Target, a bacterial DinB-like domain-containing protein: MQVIINASINTLKKSETLLSQLSNEELTNISIGPYYSSIGSHLRHIFDFYNCIFCEEKGVIDLTSRERNTKVESCCLTASEHLTHIINKLNDFNTENKNIVVIDDLGTGKTKINYTIEALFAQANSHAIHHYAIINYIIDQLGIKVADCEFGYNPSTPKR

Starting minibinder: GFDDEFEQFYQEMLNMLQFLMENHDRFFDDGDGNDGDFDQFLDDFFEMFDQFFEEFLDRRRAQQ

All structures here were predicted, and every statement about binding rests on a calculation from those structures, not on a measurement.

## Design 1

The edit p.Phe27Leu changed helix 1 of the starting binder, which had no reliable placement on the target. The calculation favored it, and it became the working design. Leu27 rested against the target's Ala133 and Asn136, where a smaller hydrophobic side chain may have fitted more easily.

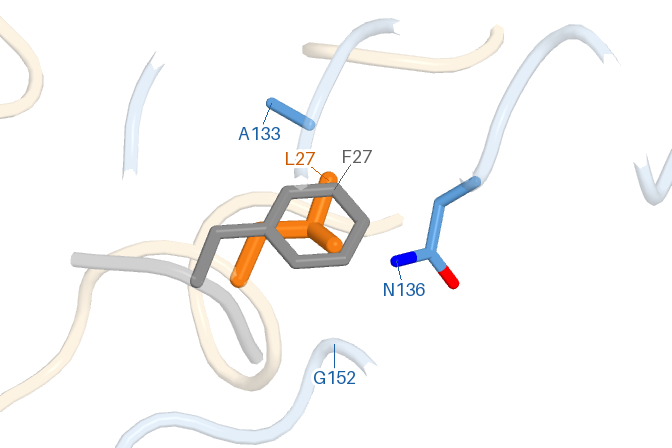
The edit p.Phe27Leu near Ala133, Asn136 and Gly152, with the old side chain gray, the new one orange and target residues blue. In every panel, a dashed line is a polar contact in that particular model; some don't hold up in repeat predictions, and the text doesn't count them.

## Design 2

In helix 2, p.Phe52Ala removed a ring that lay against the target's Tyr35. Predicted binding was stronger, and the edit was kept. Ala52 reached both Pro34 and Tyr35, suggesting that less bulk let the helix settle against this target loop.

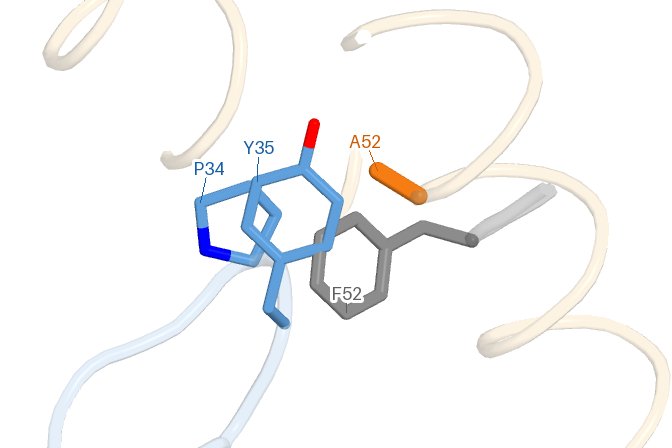
The edit p.Phe52Ala beside target Pro34 and Tyr35, with the old binder superimposed on the new pose.

## Design 3

The edit p.Asn15Gln lengthened a helix 1 amide that hydrogen-bonded to the target's Tyr137 and Gln141. The modelled interaction was essentially unchanged, so Asn15 stayed. Glutamine made the same bonds, and its extra packing against Tyr137 apparently added little.

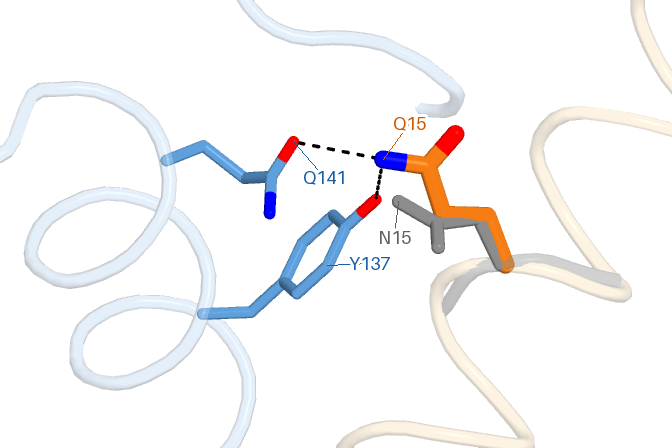
The edit p.Asn15Gln with target Tyr137 and Gln141.

## Design 4

Met13, in helix 1, touched the target's Pro34 before the edit p.Met13Trp. The modelled interaction got much stronger, making this the working design. Trp13 covered both Pro34 and Tyr35, probably because a broad indole suits proline and tyrosine rings. Elsewhere, binder Asp37 gained a hydrogen bond to target Ser126, while binder Ala52 left Tyr35.

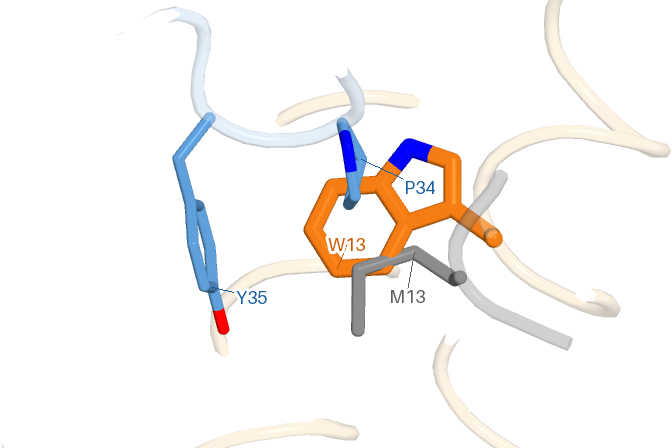
The edit p.Met13Trp with target Pro34 and Tyr35.

## Design 5

Helix 1 received p.Met16Ala and p.Phe19Trp together. Met16 had contacted the target's Pro34, Tyr35, Ile134 and Tyr137, with a backbone hydrogen bond to Tyr137; Phe19 had lain against Asn136, Tyr137 and Asp140. The pair was strongly disfavored by the calculation and dropped.

Ala16 retained only packing with Pro34 and Tyr137. Trp19 kept its neighbors and hydrogen-bonded to Asp140, and binder Asp37 gained a bond to target His130. A gap left by methionine was the likely cost, though the edits were not separated here.

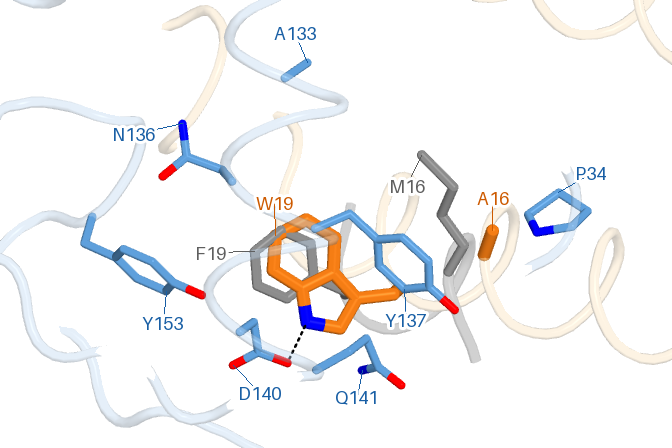
The edits p.Met16Ala and p.Phe19Trp among target residues including Pro34, Asn136, Tyr137 and Asp140.

## Design 6

This design combined p.Gly31Glu, at a loop position without lasting target contact, and p.Met48Asp, at a helix 2 position against the target's Tyr35. Predicted binding was stronger, and both edits entered the working design.

Glu31 stayed clear of the target, while Asp48 both touched Tyr35 and hydrogen-bonded to it. Binder Phe45 also met Tyr35, although Met16 lost its backbone bond to target Tyr137 and Leu27 left target Ala133. A carboxylate suits a tyrosine hydroxyl, but neither edit could be credited alone.

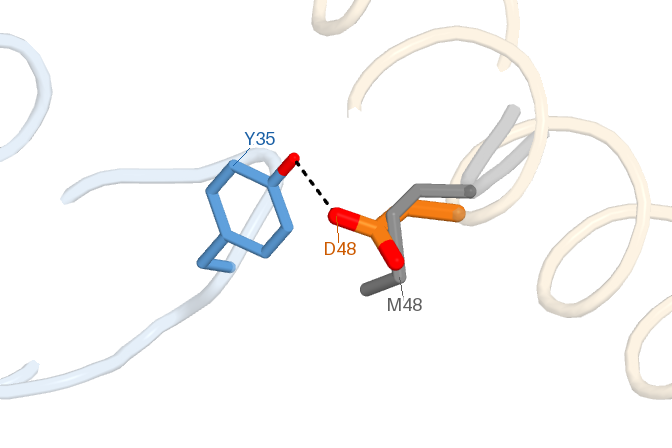
The edit p.Met48Asp with target Tyr35.

## Design 7

With p.Trp13Pro, proline replaced the indole lying over the target's Pro34 and Tyr35. Predicted binding was far weaker, and Trp13 was retained. The binder could no longer be placed reliably, plausibly because proline both removed the ring contact and disturbed helix 1.

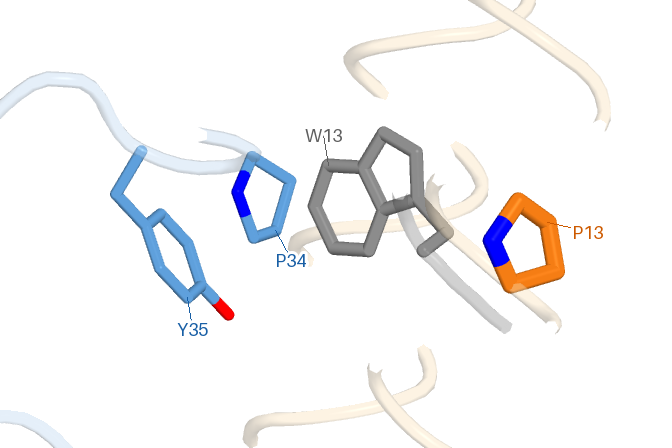
The edit p.Trp13Pro near target Pro34 and Tyr35, with the variant superimposed on the earlier pose.

## Design 8

Here p.Phe19Trp was made alone, at the ring contacting the target's Asn136, Tyr137 and Asp140. The calculation had no real preference, and Phe19 stayed. Tryptophan preserved those contacts and added a hydrogen bond to Asp140. This tolerance pointed to p.Met16Ala as the likely liability in design 5.

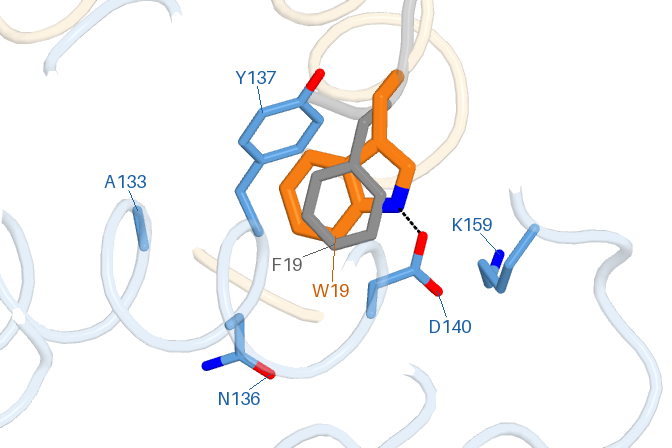
The edit p.Phe19Trp with target residues including Asn136, Tyr137 and Asp140.

## Design 9

The edit p.Glu12Asp shortened a helix 1 acid that touched the target's Pro34 and Tyr36 and hydrogen-bonded to Tyr36. Predicted binding held about level, so the edit was not kept. Asp12 preserved the bond while resting against target Gly33 and Pro34, and binder Arg26 gained a bond to the backbone of target Glu150. Either acid seemed sufficient.

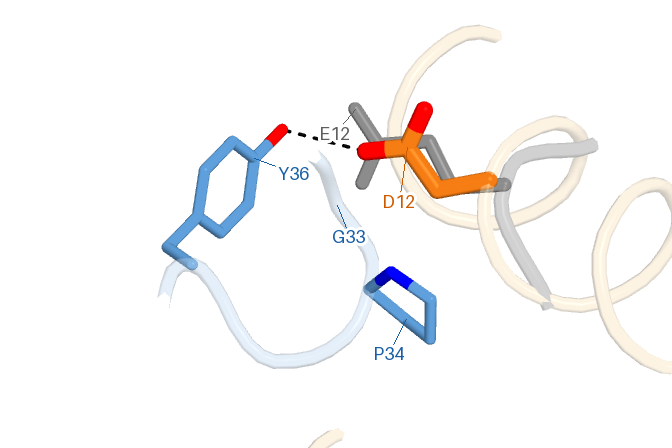
The edit p.Glu12Asp with target Gly33, Pro34 and Tyr36.

## Design 10

The edit p.Phe19Trp, facing the target's Asn136, Tyr137 and Asp140, was paired with p.Gly36Pro, at a helix 2 position lacking persistent target contact. The modelled interaction scarcely moved, and neither was adopted. Trp19 again bonded to Asp140, Pro36 stayed off the interface, and binder Leu27 regained target Ala133. Proline may have been tolerated because it lay near the helix's start.

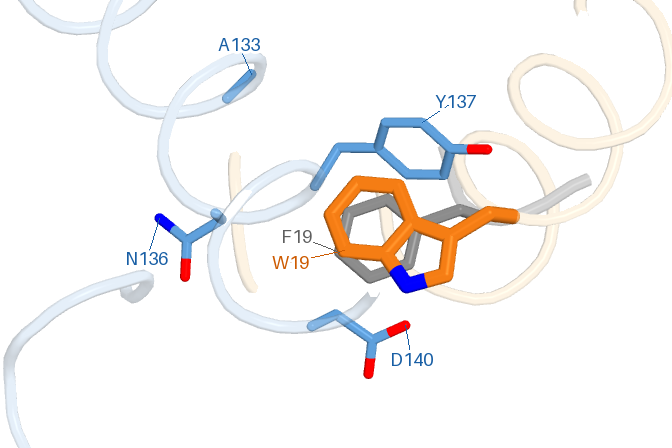
The edit p.Phe19Trp with target Ala133, Asn136, Tyr137 and Asp140.

## Design 11

By now binder Asn15 only grazed the target's Tyr137, and p.Asn15Gln was tried again. It was neither favored nor disfavored, and was set aside. The longer amide restored hydrogen bonds to target Tyr137 and Gln141, perhaps only replacing bonds to water.

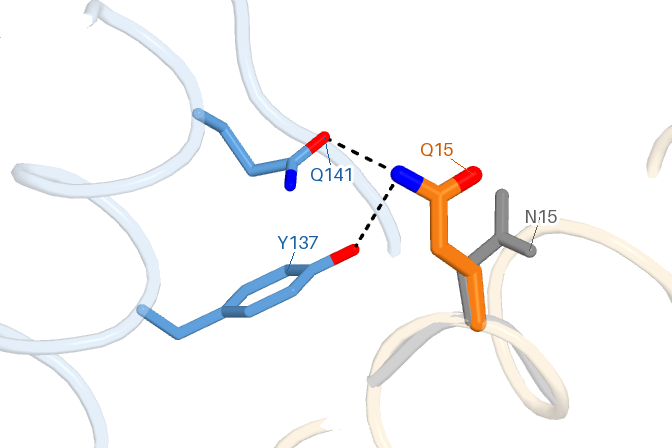
The edit p.Asn15Gln beside target Tyr137 and Gln141.

## Design 12

Alongside p.Phe19Trp, at the contact with target Asn136, Tyr137 and Asp140, p.Asp37Leu replaced the helix 2 acid bonded to target Ser126. Predicted binding was about the same, leaving the working design as it was. Trp19 bonded to Asp140, while Leu37 traded the Ser126 bond for contact with target Ile129, possibly an even exchange.

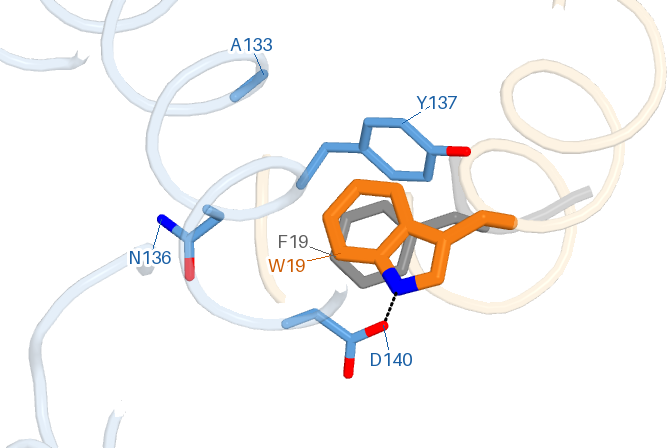
The edit p.Phe19Trp beside target Ala133, Asn136, Tyr137 and Asp140.

## Design 13

The edit p.Asp29Gly removed a loop side chain that had no consistent contact with the target. The calculation was indifferent, and Asp29 remained. Gly29 was equally detached, which probably explained the lack of effect.

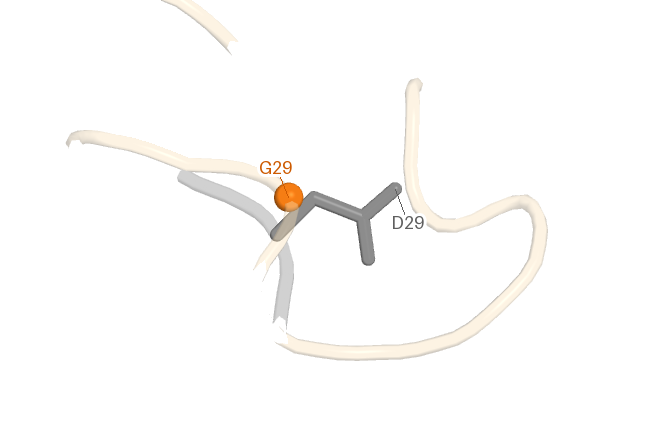
The edit p.Asp29Gly, with no target residue close enough to draw.

## Design 14

In helix 2, p.Phe41Ala truncated a ring set against the target's His130, Ala133 and Ile134. The modelled interaction got weaker, and the edit was rejected. Ala41 merely brushed His130; binder Phe45 lost target Tyr35, though Leu27 regained Ala133. A methyl group probably left this largely hydrophobic patch uncovered.

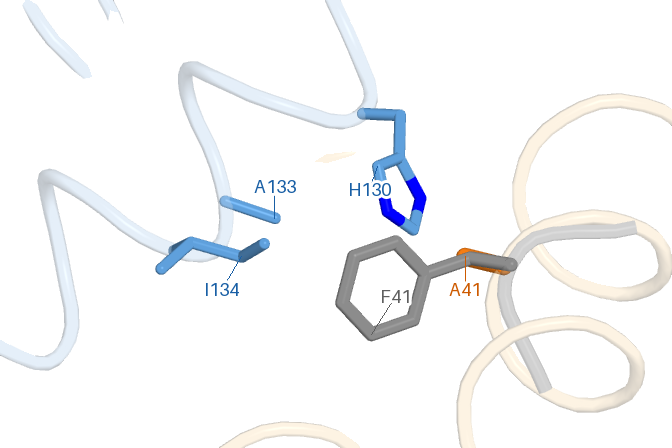
The edit p.Phe41Ala with target His130, Ala133 and Ile134.

## Design 15

Helix 1 received p.Leu20Asn, where leucine lightly touched the target's Ala133, and p.Arg26Glu, where arginine hydrogen-bonded to the target's Asn136. The calculation heavily disfavored the pair, which was discarded. No dependable binding pose emerged. Asparagine may have weakened the binder's core, or glutamate may have been repelled near target Glu150; the effects could not be separated.

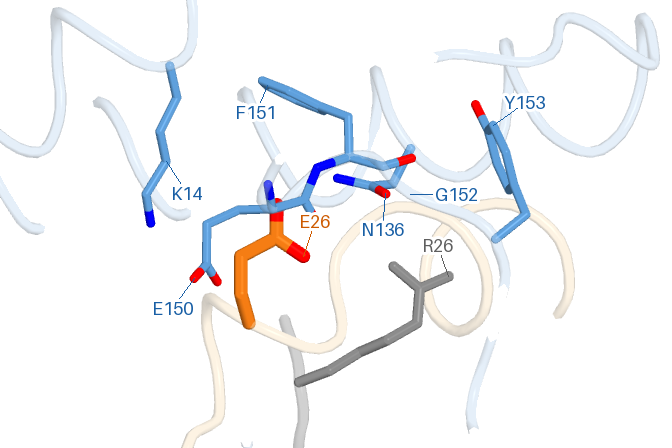
The edit p.Arg26Glu near target residues including Asn136 and Glu150, with the variant superimposed on the earlier pose.

## Design 16

The edit p.Trp13Met restored the starting residue where tryptophan covered the target's Pro34 and Tyr35. Predicted binding became much weaker, so Trp13 stayed. Met13 reached only Pro34, the pose shifted, and binder Asp48 lost its bond to Tyr35. New contacts from binder Glu12, Leu20 and Ala52 to target Gly33, Ala133 and Tyr35, respectively, apparently could not compensate.

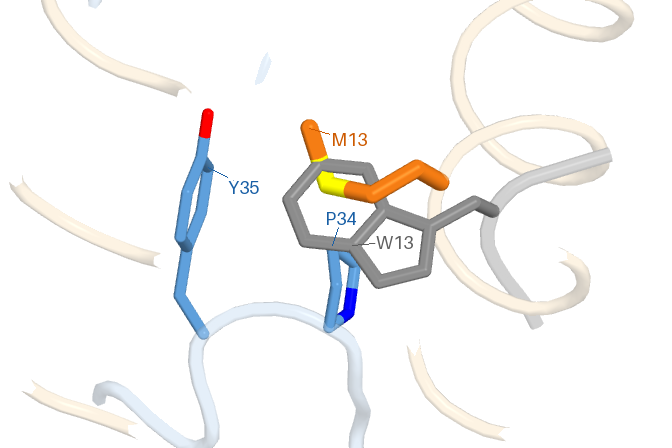
The edit p.Trp13Met with target Pro34 and Tyr35.

## Design 17

This design joined p.Asp3Glu, at a helix 1 position off the interface, with p.Phe19Trp, against the target's Asn136, Tyr137 and Asp140. There was no appreciable change in the modelled interaction, and neither edit was carried forward. Glu3 found no lasting partner, and the bond from Trp19 to Asp140 again brought no evident benefit.

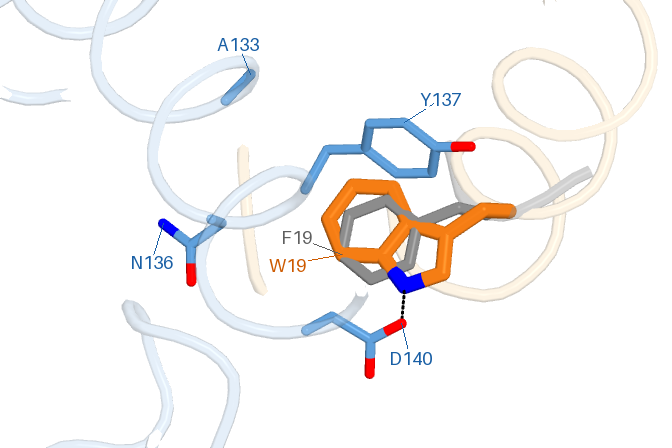
The edit p.Phe19Trp near target Ala133, Asn136, Tyr137 and Asp140.

## Design 18

With p.Trp13Leu, a branched aliphatic side chain replaced the indole over the target's Pro34 and Tyr35. The modelled interaction got far weaker, and the edit was dropped.

Leu13 only skimmed Pro34. Binder Phe41 left target Ala133, Asp44 left His130, and Asp48 lost its Tyr35 bond. Binder Glu12 and Leu20 gained contacts with target Gly33 and Ala133, and Met16 regained its backbone bond to Tyr137. Hydrophobicity alone seemed insufficient at position 13 without tryptophan's breadth.

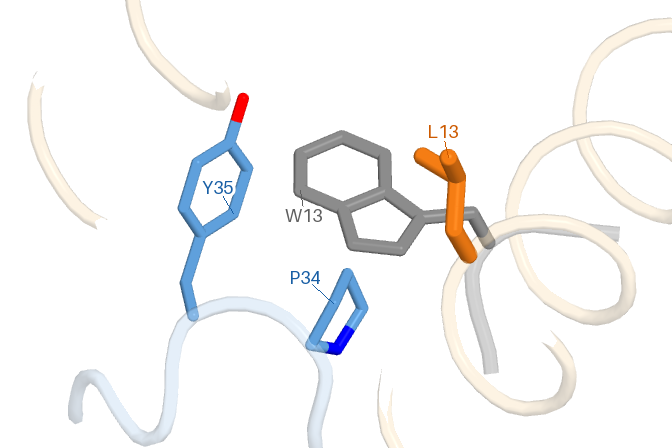
The edit p.Trp13Leu with target Pro34 and Tyr35.

## The overall best design

Design 6 carried p.Met13Trp, p.Phe27Leu, p.Gly31Glu, p.Met48Asp and p.Phe52Ala. Its interface was confidently modelled, and its predicted binding was far stronger than at the start.

Final sequence: GFDDEFEQFYQEWLNMLQFLMENHDRLFDDEDGNDGDFDQFLDDFFEDFDQAFEEFLDRRRAQQ

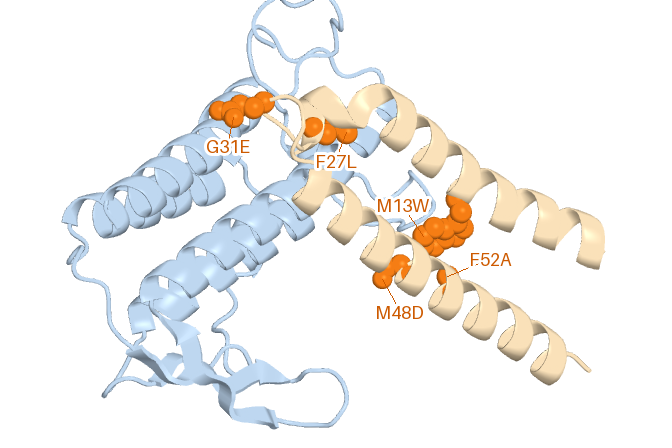
The final complex, with the target pale blue, the binder pale orange and side chains differing from the start as orange spheres.

## What the predictions favored

At the target's Pro34–Tyr35 loop, the predictions favored a broad aromatic at binder position 13, where methionine, leucine and proline all fell far short of tryptophan. A long hydrophobic residue at 16, bridging that loop to target Ile134 and Tyr137, also appeared important. Alanine was preferred to phenylalanine at 52. Binder acids at 12 and 48 bonded to target Tyr36 and Tyr35, respectively, although Asp48 was only tested alongside Glu31.

Along the target helix, the calculation favored a ring over alanine at binder position 41, covering His130, Ala133 and Ile134, and leucine over phenylalanine at 27. Either phenylalanine or tryptophan served at 19. Binder Phe28, Asp44 and Phe45 also made contacts but were never varied.

The predictions argued against shrinking binder residues 13 and 41, and probably 16, and against replacing Leu20 and Arg26 together with asparagine and glutamate. Extra hydrogen bonds from positions 15 and 19 gave no clear predicted gain, so covering the target's rings and hydrophobic patches appeared to matter more.